# Designing a minibinder for FlbT

The target is the flagellar biosynthesis repressor FlbT from Rhodobacterales.

Target sequence: MGLRIRLKSGERVILNGCVIRNVGGSRMDIEVENRSDVLRGDEIISKKDACTPVRGIAHAIQHALASRDHREELLPHISSSLNAIEAVLNPVVAPAIEAVRDCINKEDYYGALKSLGPLLAREAQLLRLAAPSGAAPGVAA

Starting binder: QIEEELEAYLSLLIRAVAGNEKQAKEMLKLLREARSLFKAEGGSPVAFVAYVREVLEKAIRRRRRRSSQ

In silico complex, binder last:
């Protein structure tokens, strides 16, 4: 069983840490035939969506995946941002923060993004508490 | 406590979305004053959260204007 990935011209996928971009003029379809770590275009957090601290960390980690050349400047920013979040969030998320750090230390940025799940969930919970009471609670699971 | 966590998190959020340091300081001051007042008067967590929602809404609205300019 394979995973089919559709890339429009200029679109990227991150496959097992390898950043692949369609440089052709038309859409391409590829199939990943074995078990792999994949971050597709619809799973990539845009800069517009990265307006909150933890989503900002997720976006920065994605950028480190997408740009080996920028890692020297991105990694200190990611570390500083994780420290800031650790200082303000409930200690219950501490194991998740350490999992993110461990993944980054191993250059496993896909694993780091997966390990952010509990932090993203905690951020969403805090933002729901702060949301206007008349709005329907919108939460990314 | 959730109130302390929310205040600390929102302080971090305000710094991330504020357009300048003056705006950030004003919003942080309001957040600290609101918490102090509600706790001193025996205010409920619900009332504190309602005020925090107003502060957060102003900060997000300010960031959206800056991004669209």
């Amino acid at each position: 069983m394979g995973l089919r990935i559709r890339l429009k011209s200029g679109e990227r996928v991150i496959l097992n840490g390898c950043v692949i971009r369609n440089v052709g003029g038309s859409r391409m379809d590829i199939e990943v035939e074995n078990r792999s770590d994949v971050l597709r275009g619809d799973e990539i957090i845009s800069k517009k969506d990265a307006c909150t601290p933890v989503r900002g960390i997720a976006h920065a980690i994605q950028h480190a995946l997408a740009s080996r050349d920028h890692r020297e400047e991105l990694l200190p920013h990611i570390s500083s941002s994780l420290n800031a979040i650790e200082a303000v969030l409930n200690p219950v998320v501490a194991p998740a923060i350490e999992a993110v750090r461990d993944c980054i230390n191993k250059e496993d940025y896909y694993g780091a993004l997966k390990s952010l799940g509990p932090l993203l969930a905690r951020e969403a919970q805090l933002l729901r508490l702060a949301a206007p009471s008349g709005a329907a609670p919108g939460v990314a699971a | 406590q959730i109130e302390e966590e929310l205040e600390a998190y929102l302080s971090l959020l305000i710094r991330a979305v504020a357009g300048n340091e003056k705006q950030a300081k004003e919003m942080l001051k309001l957040l600290r004053e609101a918490r102090s007042l509600f706790k001193a008067e025996g205010g409920s967590p619900v009332a504190f959260v309602a005020y925090v929602r107003e502060v957060l809404e102003k900060a997000i609205r300010r960031r959206r204007r800056r991004s669209s300019q």

Every structure and effect described here comes from computation, with none measured by experiment.

## I2E+Y9V+L13M+R53Y

Problem: The starting binder is the reference, the design to beat. How does a mutant with these four changes compare?

Solution: Computed binding goes down sharply, and the mutant cannot be placed reliably. In the reference, binder Tyr9 on helix 1 lies against target Pro53, Leu126 and Leu127 and hydrogen-bonds to Glu123. Valine lacks both the reach and the hydroxyl. The simultaneous changes leave the cause open.

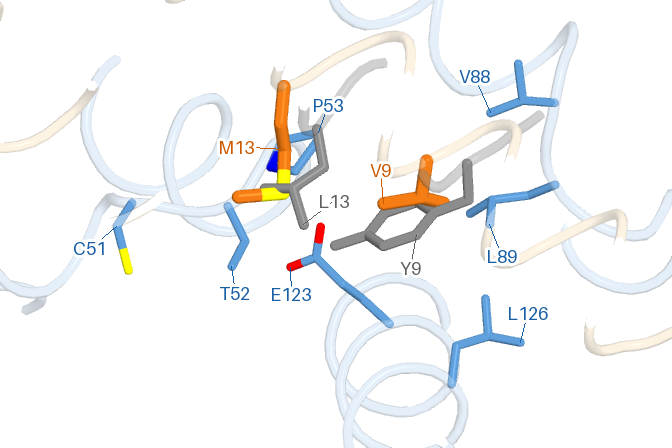
Y9V and L13M near target Thr52, Pro53 and Glu123, with old side chains gray, new ones orange and target residues blue. In every panel, a dashed line is a polar contact in that particular model; the text counts only contacts that most of the models share.

## A8G+Y9L+N20T+R53Y

Problem: What if binder Tyr9 becomes leucine, with changes at 8, 20 and 53?

Solution: Predicted affinity falls, and no dependable pose emerges. Leucine cannot supply the hydrogen bond to target Glu123, and glycine removes the methyl that binder Ala8 rests on target Val88. Either could contribute. The binder's loop residue Asn20 has no regular contact to lose.

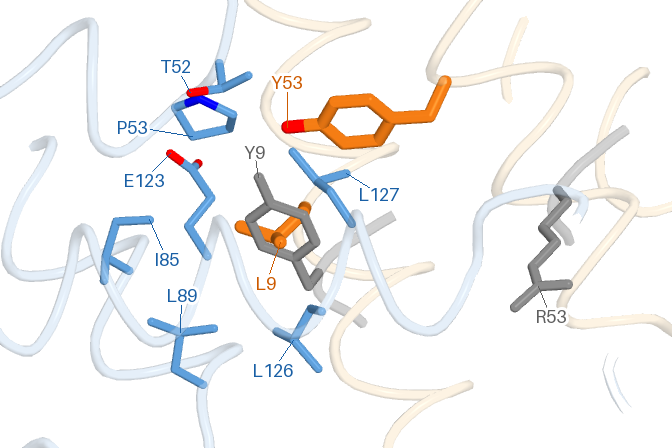
Y9L and R53Y with target Pro53, Glu123, Leu126 and Leu127.

## E5Q+V52W+R53Q

Problem: How does the binder take glutamine at 5 and 53, with tryptophan at 52?

Solution: The mutant is a far poorer predicted binder, with an uncertain pose. In the reference, binder Glu5 forms a salt bridge with target Arg122, while Arg53 on helix 3 hydrogen-bonds to the backbone of target Leu129 and Ala131. Glutamine cannot form a salt bridge and is shorter than arginine, so both sites may suffer.

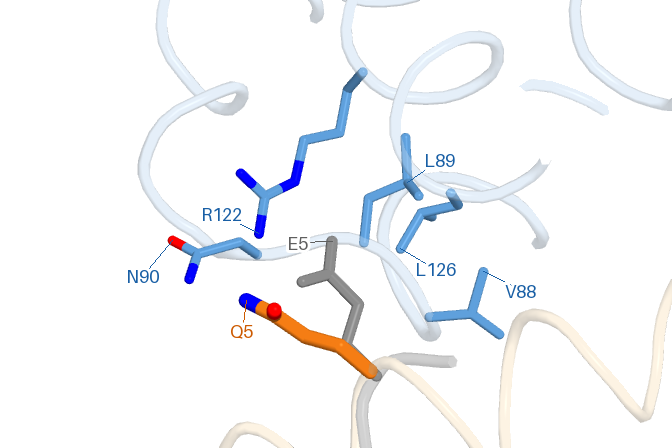
E5Q, overlaid on the reference pose, near target Asn90 and Arg122.

## L13T+R53Q+L56I+E57D

Problem: What follows from threonine at binder position 13 plus three changes in helix 3?

Solution: The combination is predicted to be severely damaging, and its placement is unresolved. Binder Leu13 normally covers target Thr52 and Pro53; threonine is smaller, more polar and less suited to a helix. Arg53 is also gone again, whereas Leu56 and Glu57 have little target contact to give up.

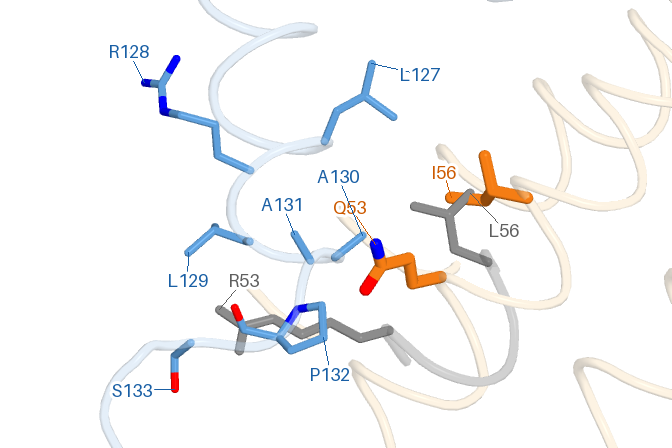
R53Q and L56I beside the target stretch from Leu127 to Ser133.

## E5F+V52F+R53Q

Problem: Suppose phenylalanine fills binder positions 5 and 52, alongside glutamine at 53. What happens?

Solution: Predicted affinity falls steeply, without a trustworthy pose. A ring might mimic the packing of binder Glu5 against target Leu89 and Leu126, but cannot pair with Arg122 or hydrogen-bond to the Asn90 backbone. Binder Val52 makes no consistent target contact, and the recurring R53Q prevents blaming position 5 alone.

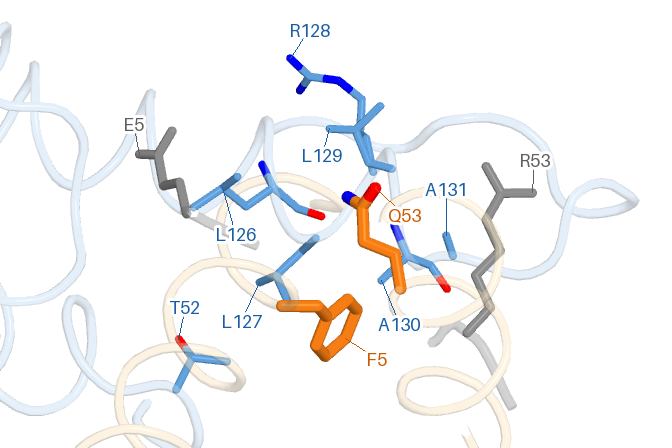
E5F and R53Q, superimposed on the reference pose, with target Leu126 through Ala131.

## E5Q+Y9F+L12R+L13Q

Problem: What do four changes along one face of helix 1 do?

Solution: They are expected to hurt badly, and the model settles on no reliable arrangement. Binder Leu12 ordinarily meets target Pro53, Ala84 and Ile85, a nonpolar patch that probably resists arginine's charge. The mutant also gives up the Glu5 charge, the Tyr9 hydroxyl and the hydrophobic Leu13.

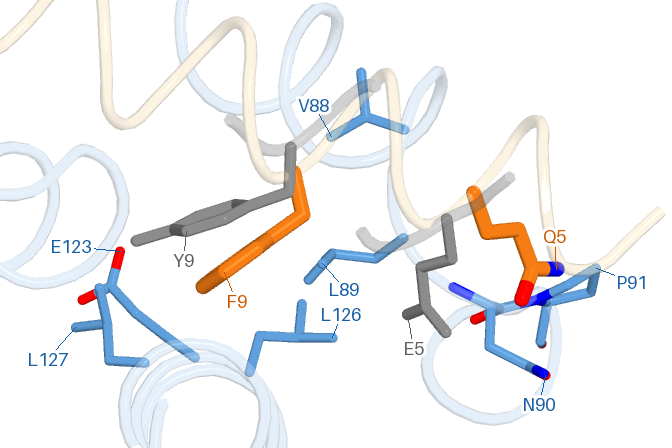
Y9F and E5Q, mapped onto the reference pose, near target Leu89, Asn90 and Glu123.

## A16H+R53Y+R63Y

Problem: How does the binder fare with histidine at 16 in helix 1 and tyrosines at 53 and 63 in helix 3?

Solution: Computed binding goes up greatly, and this mutant becomes the reference. Binder Ala16 and Arg63 had no lasting target contacts. His16 now hydrogen-bonds to the backbone of target Ala50 and Thr52 and rests on Cys51 through Pro53. Binder Tyr63 also bonds to the Ala50 backbone and leans on Cys51. Polar rings plausibly suit this loop because they cover it while pairing with its backbone.

Binder Tyr53 trades arginine's hydrogen bonds for packing on target Ala130, Ala131, Pro132 and Pro137. R53Y also appears in two losing mutants, so it does not guarantee a gain.

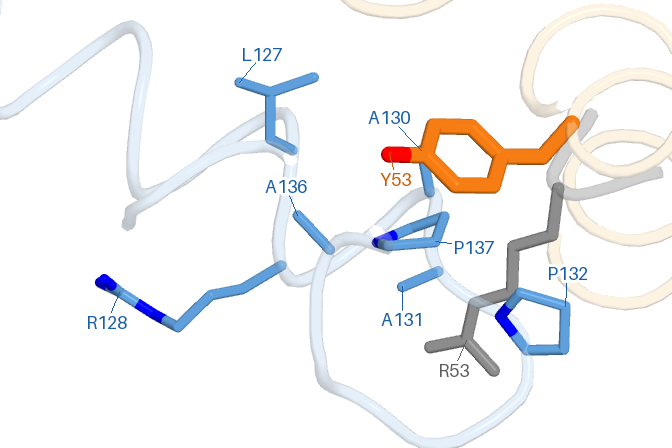
R53Y with target Ala130, Ala131, Pro132 and Pro137.

## E5N+L13Y+V49W+E57Y

Problem: What comes of three more aromatic side chains and asparagine at binder position 5?

Solution: The mutant is a much poorer predicted binder, and its pose is in doubt. Asparagine cannot preserve the salt bridge to target Arg122. Large rings may also crowd the places where binder Leu13 meets target Pro53 and binder Val49 meets target Ala130.

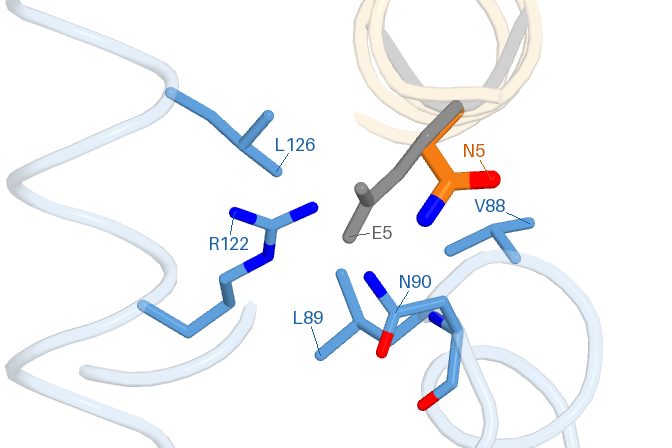
E5N near target Leu89, Asn90, Arg122 and Leu126.

## L12M+V49I+Y53M+I60Y

Problem: Can binder positions 12, 49, 53 and 60 exchange one largely hydrophobic side chain for another?

Solution: Predicted affinity falls a long way. Binder Met12 keeps leucine's contacts and adds target Val88, and Ile49 still meets target Ala130. However, binder Met53 retains only Ala130, Tyr60 keeps target Cys51 but loses Val139, and the unchanged His16 loses its backbone hydrogen bonds. A weaker hold on the target's loops may explain the drop.

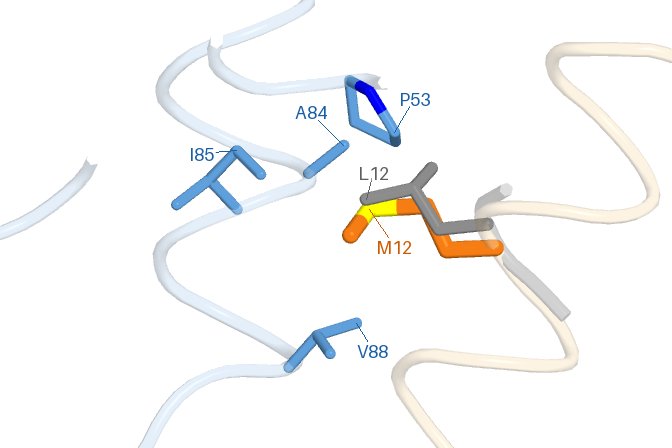
L12M with target Pro53, Ala84, Ile85 and Val88.

## I2D+L56I+E57Q+S67A

Problem: What is the effect of aspartate in the binder's opening loop plus three modest changes in helix 3?

Solution: The set is predicted to be advantageous and becomes the reference. Binder Asp2 exchanges isoleucine's packing on target Leu129 for a salt bridge with Arg122, and binder Gln57 reaches target Val139. Ala67, like the serine before it, sits against target Lys47 and Lys48, and may favor the helix. Binder Ile56 stays off the interface. No single change can claim the gain.

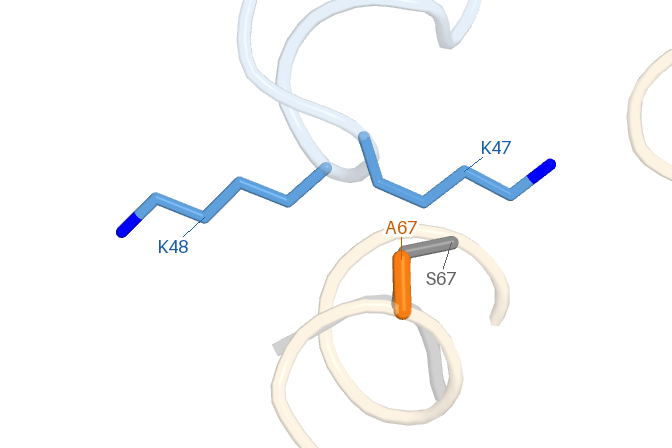
S67A beside target Lys47 and Lys48.

## L13M+H16E+Y53H+S68A

Problem: How does a mutant with glutamate at 16, histidine at 53 and changes at 13 and 68 compare?

Solution: Computed binding goes far down, leaving no convincing pose. Unlike binder His16, glutamate has no ring and cannot normally donate a hydrogen bond to the target backbone. Histidine at 53 offers less surface than tyrosine to target Ala130 through Pro132. Both are plausible liabilities, while binder Ser68 only grazed target Lys48.

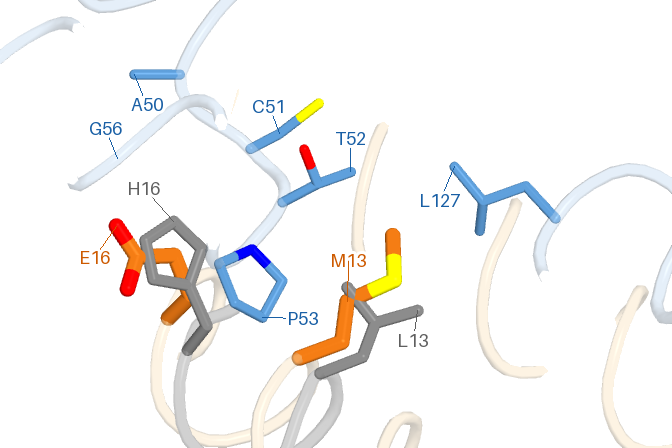
H16E and L13M near target Ala50 through Pro53.

## D2I+A8W+L10M+H16F

Problem: What if phenylalanine takes binder position 16, with hydrophobic changes at 2, 8 and 10?

Solution: This is expected to hurt. Binder Phe16 still covers target Cys51 through Pro53 and adds Gly56, but loses the backbone hydrogen bonds, suggesting that packing alone is insufficient. Binder Ile2 returns to target Leu129 at the expense of the salt bridge. Trp8 meets only target Val88, as alanine did, and Met10 makes just glancing contact.

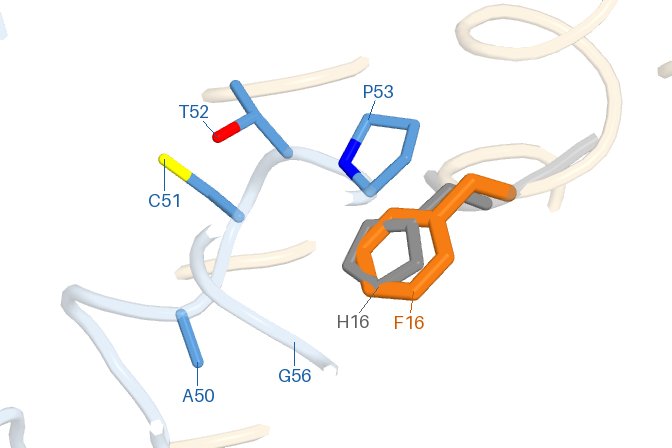
H16F with target Ala50, Cys51, Thr52, Pro53 and Gly56.

## L13M+R32E+F48Y

Problem: What happens when methionine at binder position 13 accompanies a charge reversal in helix 2 and an added hydroxyl in helix 3?

Solution: Predicted affinity falls. Binder Met13 keeps target Thr52 and Pro53, and positions 32 and 48 remain clear of the target, so the changed residues' contacts do not explain it. Elsewhere, binder Tyr9 loses target Ile85 and binder Arg64 loses its hydrogen bond to target Lys48, perhaps through a small shift.

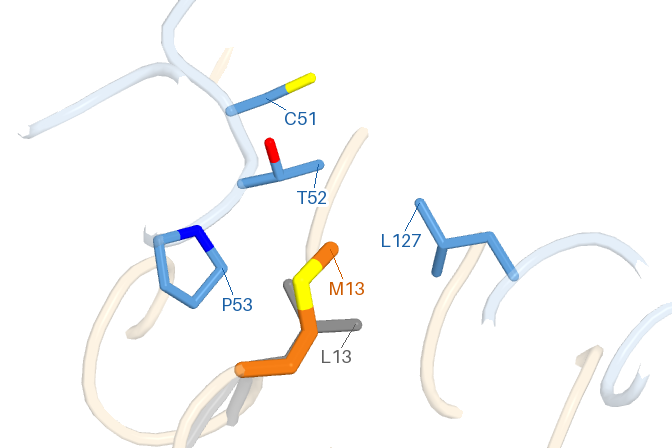
L13M near target Cys51, Thr52, Pro53 and Leu127.

## Q1S+A8G+V49L+R62A

Problem: How does the binder respond to three smaller side chains and leucine at 49?

Solution: The mutant is a better predicted binder and takes over as the reference. Binder Leu49 meets target Ala130 as valine did, Gly8 only brushes target Val88, and positions 1 and 62 stay uninvolved. The Asp2 salt bridge and Gln57 packing disappear, so neither seems essential. Leucine's preference for helices may help, but the contacts offer no clear reason.

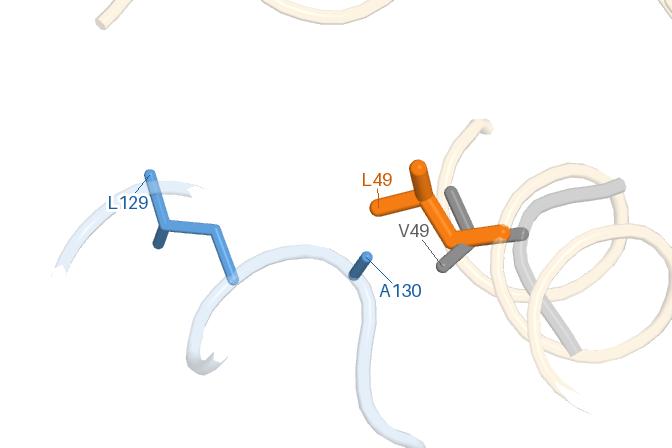
V49L beside target Leu129 and Ala130.

## Y9L+L13M+R32E

Problem: What do leucine at 9, methionine at 13 and glutamate at 32 do to this reference?

Solution: Computed binding goes down. Binder Leu9 preserves much of tyrosine's packing but loses target Ile85 and the hydrogen bond to Glu123, while Met13 keeps leucine's partners. L13M and R32E also feature together in an earlier loss, so Y9L need not be the sole cause.

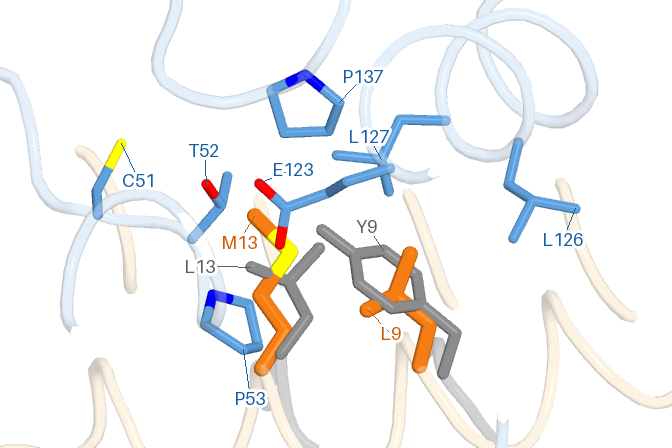
Y9L and L13M near target Thr52, Pro53, Glu123 and Leu126.

## G8A+L13F+H16F+L49P

Problem: What results from phenylalanines at 13 and 16, alanine at 8 and proline at 49?

Solution: The combination is predicted to be heavily damaging. Binder Ala8 regains target Val88 and Phe13 adds target Leu127, but Phe16 again lacks histidine's hydrogen bonds. Binder Pro49 loses target Ala130 and may distort helix 3, since proline has no backbone NH.

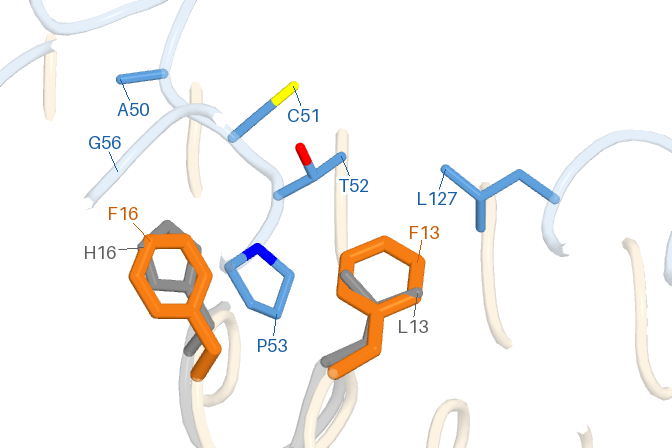
H16F and L13F near target Ala50 through Pro53, Gly56 and Leu127.

## What FlbT wants from a binder

The best design combines A16H+R53Y+R63Y, I2D+L56I+E57Q+S67A and Q1S+A8G+V49L+R62A. It is a far better predicted binder than the start, with a confidently modelled interface.

Final binder: SDEEELEGYLSLLIRHVAGNEKQAKEMLKLLREARSLFKAEGGSPVAFLAYVYEVIQKAIRAYRRRASQ

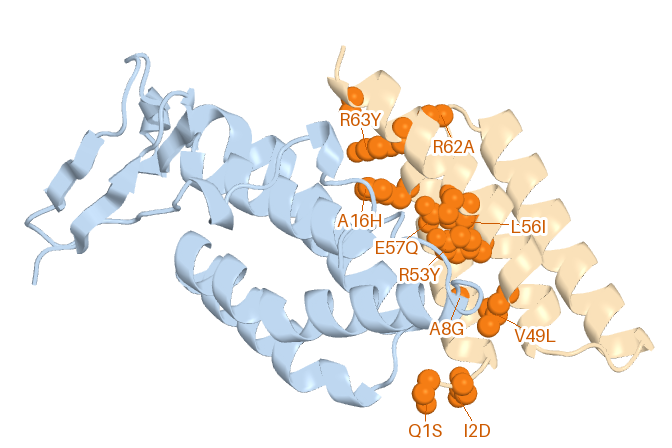
The final complex, with the target pale blue, the binder pale orange and side chains that differ from the start as orange spheres.

On helix 1, the predictions favor acidic Glu5 against target Arg122, and Tyr9 both packing and hydrogen-bonding to target Glu123. Leucines suit position 12, over target Ala84, Ile85 and Val88, and position 13, over Thr52 and Pro53.

At the target's Ala50 to Thr52 loop, they favor rings that can hydrogen-bond to backbone, namely binder His16 and Tyr63. Nearby, binder Ile60 meets target Cys51 and binder Arg64 pairs with target Asp49. Around target Ala130, they favor an aliphatic residue at binder position 49 and tyrosine at 53.

They disfavor removing the charge at 5, replacing Tyr9, Leu12, Leu13 or His16, and putting proline or tryptophan at 49. Because every mutant carries several changes, these preferences remain inferences from combinations.